An arginine projects from a helix of the ribosome hibernation promoting factor from Planctomycetota, with more arginines and two aspartates nearby. This protein is the target, and the binder is a nanobody. Every structure here is computed, and every gain, loss or tie is an estimate rather than a measurement.

Target sequence: MELKITGRHLEITPAINDYASRKCARFDRYFDRIQSIEVVIDKLGQSFEVEVIVDVEHHDSFIAKAKDEDLYACIDSVSDKIERQLTDHKEKLRNRKHVK

Starting nanobody: QVQLVESGGGLVQAGGSLRLSCAASGRTSDIIWMGWFRQAQGKEREFVATIARRIDLTYYTNSVKGRFTISRDDATNTVYLQMNSLKPEDTAIYYCAAVGDLTPEGRMSVSQVLYWGQGTQVTVSS

Predicted structure:
Amino acid sequence: MELKITGRHLEITPAINDYASRKCARFDRYFDRIQSIEVVIDKLGQSFEVEVIVDVEHHDSFIAKAKDEDLYACIDSVSDKIERQLTDHKEKLRNRKHVK
Amino acid sequence: QVQLVESGGGLVQAGGSLRLSCAASGRTSDIIWMGWFRQAQGKEREFVATIARRIDLTYYTNSVKGRFTISRDDATNTVYLQMNSLKPEDTAIYYCAAVGDLTPEGRMSVSQVLYWGQGTQVTVSS
Repeated sequence: MELKITGRHLEITPAINDYASRKCARFDRYFDRIQSIEVVIDKLGQSFEVEVIVDVEHHDSFIAKAKDEDLYACIDSVSDKIERQLTDHKEKLRNRKHVK
Repeated sequence: QVQLVESGGGLVQAGGSLRLSCAASGRTSDIIWMGWFRQAQGKEREFVATIARRIDLTYYTNSVKGRFTISRDDATNTVYLQMNSLKPEDTAIYYCAAVGDLTPEGRMSVSQVLYWGQGTQVTVSS
């Protein structure tokens, strides 16, 4: 699984890289066919925008964005959105066997 | 059900090296981190090192940094702990452990452990 963290208008410090990487490591818990993860962090004046793009095998990418003045809250929000999308997708695959 | 099987423990002189292995089998989908605890006689289990299952991210307790290296082989679901420059204070039972999450400080906590290995004894003589 490939992970890329990119900063726009800010330096990705070791602390930022570590926090984002640890959040992304959890995505595998919710869906096990992830091929790559890209995190783009942009500083927009006094706020941050974080986008996460998760590529999975044989499916369109899962994408989430969040904006917040607190970068770590922004990463948390995007991470939660991705986890929910992965969980919902996993449930859809299970439920195909139960469709009447 | 997941089984963790350690190997590689033994007796070594101070300054020597050992390599521990931990192979995971079964359904590993809830495992995000694998790593090691150790327990010296009369002491609590303490965190040693951990590695993420699918990305290159490792953490170590301070007392082993620069001496121990954790690595993995994705094809075999196996984690290795290379222990160099061993000291008598490294003597302990070493337990393989698997968790789904780390503490904020980047450590495995005993309360978070999903699966334990049986332990392997490492003895470092002076």

Numbering runs sequentially along each chain, not by an antibody scheme. At the outset that arginine, target R22, meets binder residues from all three CDR loops. Each round changes the baseline, the best design so far.

What is the call on G100S in the nanobody's CDR3: keep, cut or indifferent? Indifferent; predicted binding is about flat. Glycine only grazes target R26 and R29, whereas serine's hydroxyl allows a hydrogen bond to R29. That bond brings no clear gain, so the baseline stays.

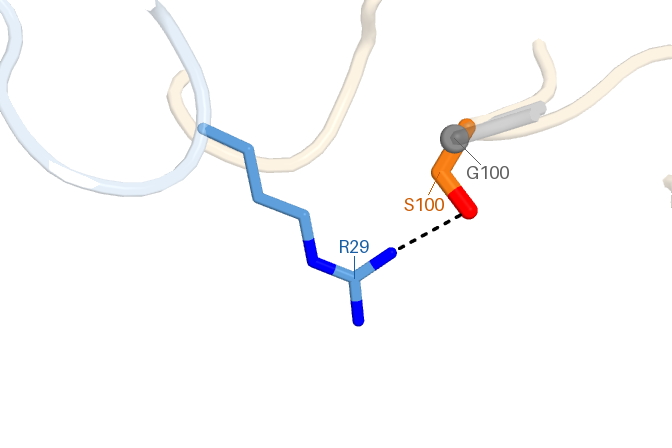
G100S beside target R29, with the old side chain gray, the new one orange and target residues blue. These views use one predicted model apiece and draw its polar contacts as dashes; only those that persist from model to model count as bonds in the text.

Do R54L, T103E and G106D make a weaker binder? Yes, far weaker by prediction, with no reliable docking. In CDR2, binder R54 lies against target M1, forms a salt bridge with D28 and hydrogen-bonds to the I34 backbone. Leucine's side chain can make neither polar link, a plausible cause, though the two CDR3 changes near target R22 may contribute.

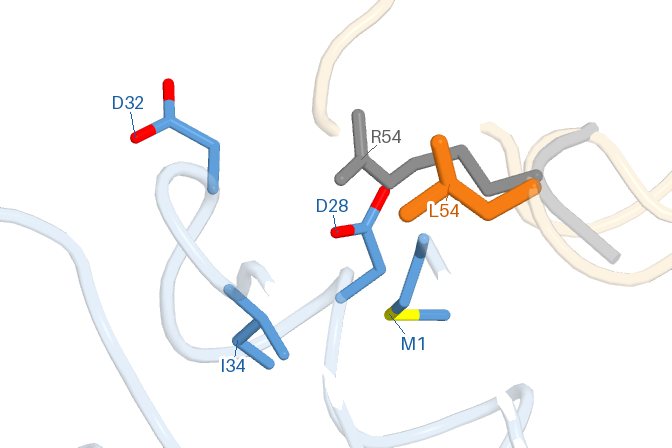
R54L laid onto the earlier pose, with target M1, D28, D32 and I34.

Would L57I, Y59F, L102D and P104N help or hurt? They hurt badly in the model, which cannot place the variant with confidence. Binder L57 rests against target S21 and R22, Y59 hydrogen-bonds to target D18, and the P104 backbone bonds to target R22. Phenylalanine lacks tyrosine's hydroxyl and asparagine lacks proline's rigidity, but no single change can be blamed.

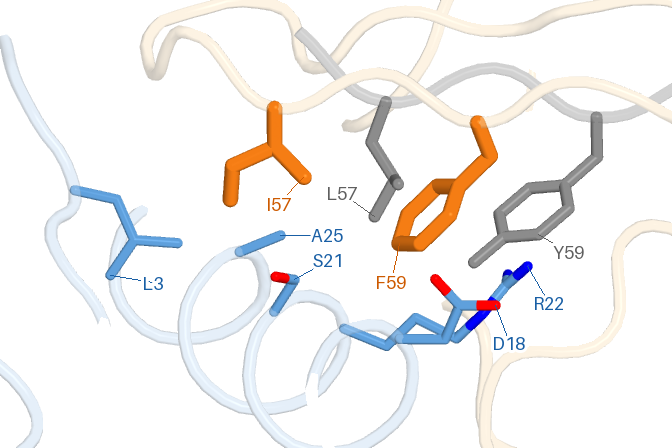
L57I and Y59F with target D18, S21 and R22.

Keep or cut I32M, in CDR1? Cut; predicted binding falls sharply and the pose becomes uncertain. The binder's isoleucine nestles against target A25, D28 and R29. Methionine is also hydrophobic, but longer and more flexible, suggesting that this spot needs a compact, branched shape.

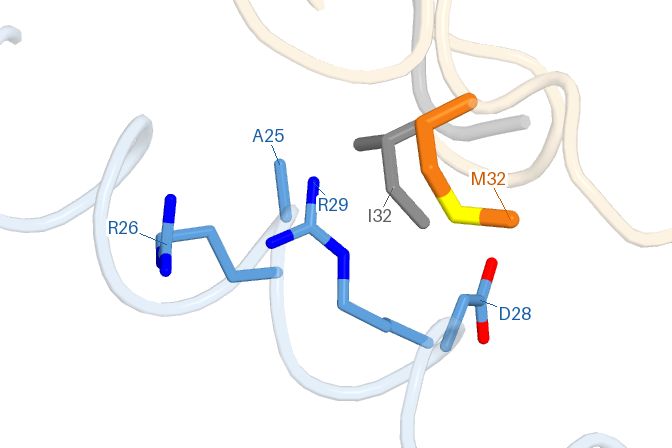
I32M with target A25, R26, D28 and R29.

Is the binder weaker with I55Y, Y59D, P104F and G106S? Yes, the prediction is far weaker, without a dependable pose. Binder I55 fits against target L3, S21 and A25, where tyrosine may be too bulky. Aspartate at binder position 59 could also repel target D18. These causes remain entangled with the CDR3 changes.

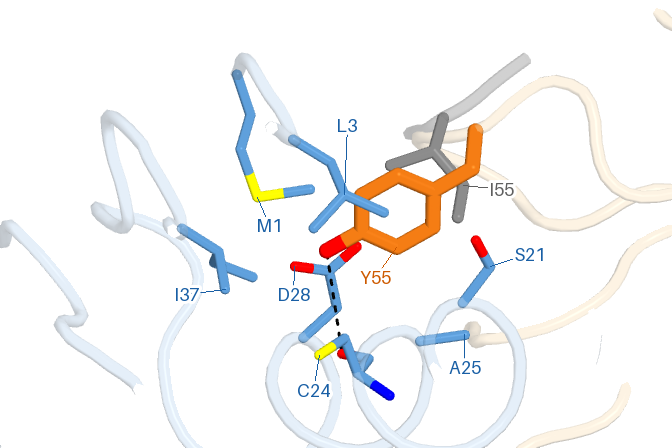
I55Y with target L3, S21, A25 and their neighbors.

Would G100S, E105D and G106M help the interaction or hurt it? They are predicted to help, and this becomes the baseline. Binder M106 lies against target D18 and R22, supplying surface that glycine lacks. S100 makes a backbone hydrogen bond with target R26, while D105 has no steady contact. Binder D101 gains a salt bridge and L102 a backbone hydrogen bond with target R22, though binder L57 and Y59 draw away from it. Since G100S alone is neutral, methionine is a plausible but unproven contributor.

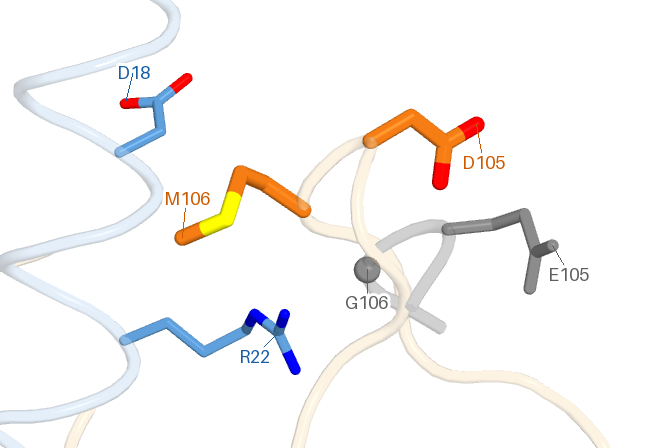
G106M and E105D with target D18 and R22.

What is the verdict on D101Y? Cut; modelled binding is far worse, and no trustworthy pose emerges. The binder's CDR3 aspartate pairs with target R22. Tyrosine removes the negative charge and adds bulk, either of which could upset this arginine-rich patch.

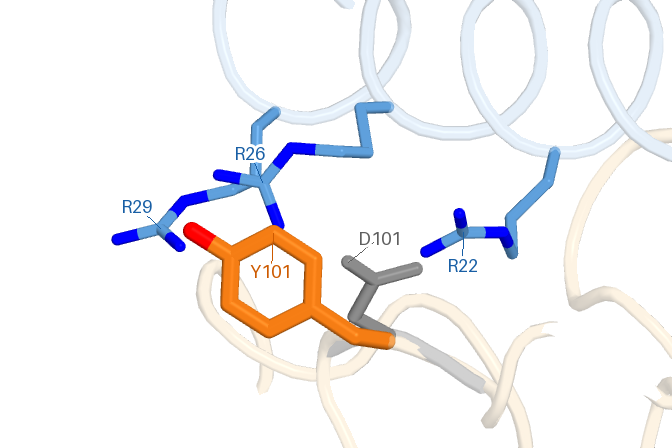
D101Y laid onto the earlier pose, with target R22, R26 and R29.

Do D30E, I55T, L57I and M106F weaken the binder? Yes, greatly, according to the prediction, which leaves the docking unresolved. Threonine shrinks the hydrophobic surface that binder I55 offers target M1, L3 and A25. Phenylalanine puts a rigid ring where binder M106 adapts to target D18 and R22. Either could matter, as could the subtler changes.

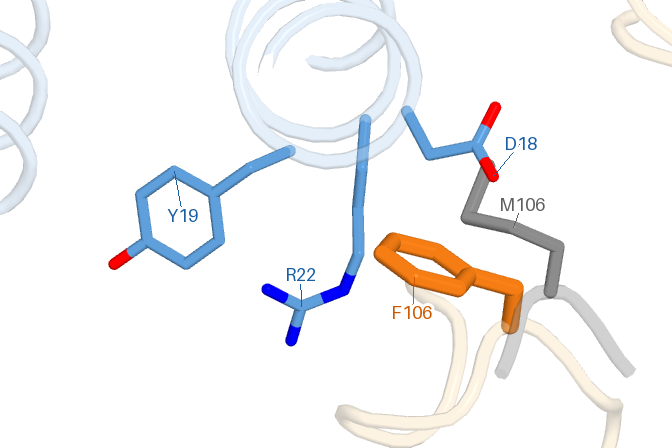
M106F with target D18, Y19 and R22.

Do T28S, W33F, D56K and T103G help or hurt? They help predicted binding and are all carried forward. In CDR1, the binder's tryptophan touches target A25, while the smaller phenylalanine meets both A25 and R22. Binder positions 28 and 56 have no steady contact, and 103 still only brushes the target. Binder I55, D101 and L102 gain packing against target S21, R26 and R22 respectively, while Y59 loses its bond to target D18 and R54 a backbone bond to target M1. The smaller ring may seat better, but its effect is not isolated.

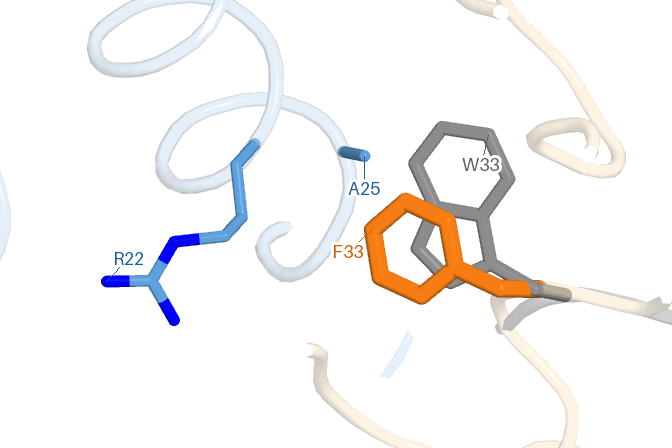
W33F with target R22 and A25.

On this baseline, is D101Y a keep or a cut? A cut; predicted binding worsens. The binder's aspartate now forms salt bridges with both target R22 and R26, and tyrosine merely skims them. Losses on two baselines suggest that a small acidic side chain belongs here.

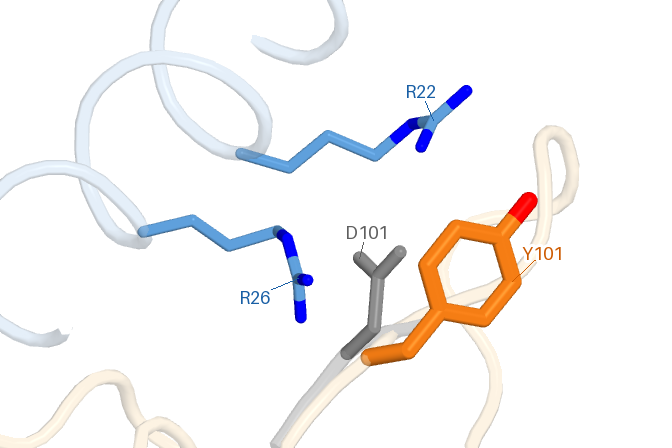
D101Y with target R22 and R26.

Might R54P, D101Y and L102F give a weaker binder? Yes, a far weaker one is predicted, with no settled placement. Besides the costly D101Y, proline removes the charge that pairs with target D28, and phenylalanine alters the residue lying against target R22. Their separate costs are unknown.

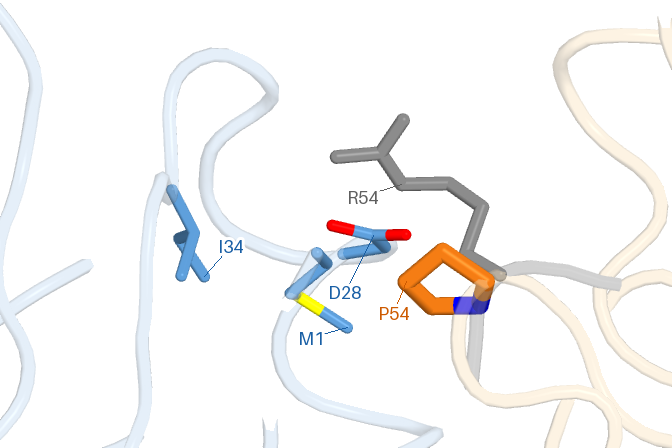
R54P laid onto the earlier pose, with target M1, D28 and I34.

Would S100A, D101V, L102V and P104A help or hurt? They hurt severely in the calculation, leaving the pose in doubt. This CDR3 stretch holds target R22 and R26 through backbone hydrogen bonds and D101's salt bridges. Valine cannot replace that charge, and the other changes may reshape the loop.

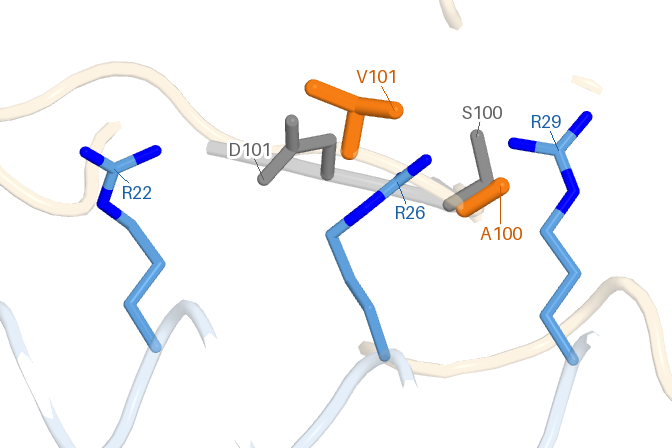
D101V and S100A with target R22, R26 and R29.

How would you call Y59R, in CDR2? Indifferent; predicted binding hardly moves, and the baseline stands. The binder's tyrosine by now has only glancing contact with target D18, whereas arginine forms a salt bridge with it. The cost of shedding water may offset that attraction.

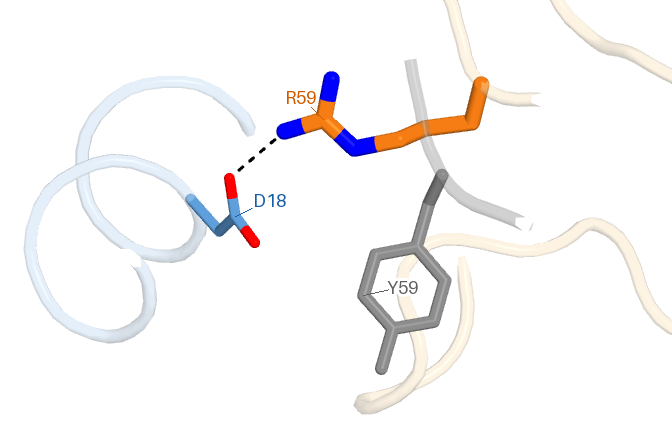
Y59R with target D18.

Does I31T, in CDR1, make the binder weaker? No, it is predicted to be stronger and becomes the baseline. Threonine is smaller and more polar than isoleucine, but neither steadily touches the target, so the contacts do not explain the gain.

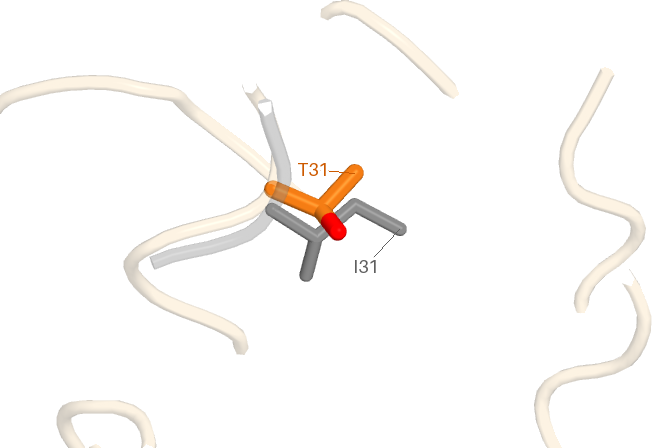
I31T, with no target residue close enough to be drawn.

Would R54E, Y59G, L102Y and G103I help or hurt? They hurt heavily by prediction, and no convincing complex forms. Glutamate puts a negative charge where binder R54 pairs with target D28, so repulsion is a likely factor. Bulkier CDR3 residues near target R22 and a more flexible CDR2 may add to it.

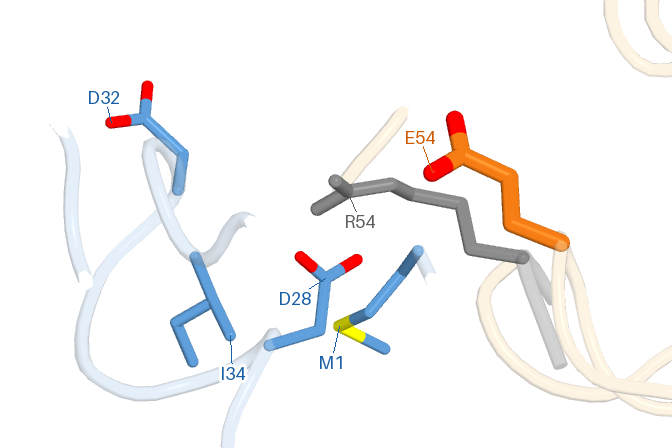
R54E laid onto the earlier pose, with target M1, D28, D32 and I34.

Keep, cut or indifferent on Y59W? Indifferent; computed binding is about level, so the baseline stays. The larger ring rests against target D18, which the binder's tyrosine scarcely reaches. As with arginine, more contact here brings no clear benefit.

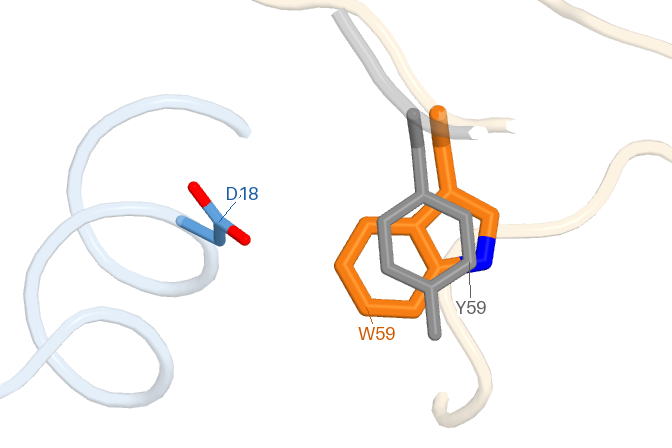
Y59W with target D18.

The best design overall carries T28S, I31T, W33F, D56K, G100S, T103G, E105D and G106M. Its predicted binding is far better than the starting nanobody's, and its interface is modelled with confidence.

Final nanobody: QVQLVESGGGLVQAGGSLRLSCAASGRSSDTIFMGWFRQAQGKEREFVATIARRIKLTYYTNSVKGRFTISRDDATNTVYLQMNSLKPEDTAIYYCAAVSDLGPDMRMSVSQVLYWGQGTQVTVSS

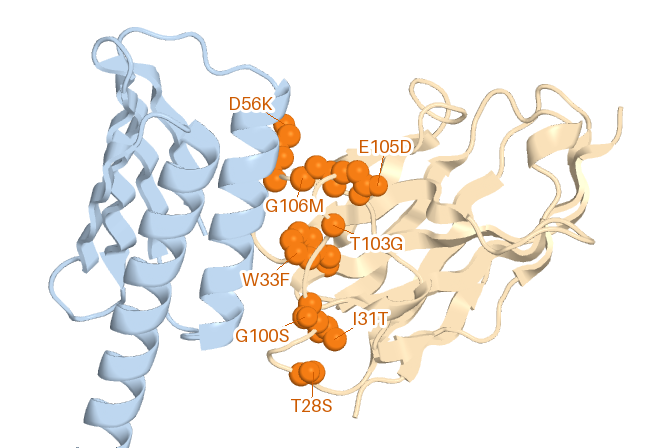
The final complex, with the target pale blue, the binder pale orange and side chains that differ from the start as orange spheres.

The predictions favor a binder that matches the charges along the target's helix and fits snugly between them. Target R22 and R26 want a small acid, binder D101, supported by backbone hydrogen bonds at S100 and L102. Target D28 pairs with binder R53 and R54, and target R29 with binder D30. Compact, branched I32 and I55 cover the surface around target A25, while binder F33, L57, L102 and M106 surround target R22 with nonpolar side chains.

The clearest things to avoid are methionine at binder position 32 and tyrosine at 101. Replacing binder R54 or I55 also looks risky, though that evidence comes only from combined changes. Extra contact with target D18 from binder position 59 offers little predicted return.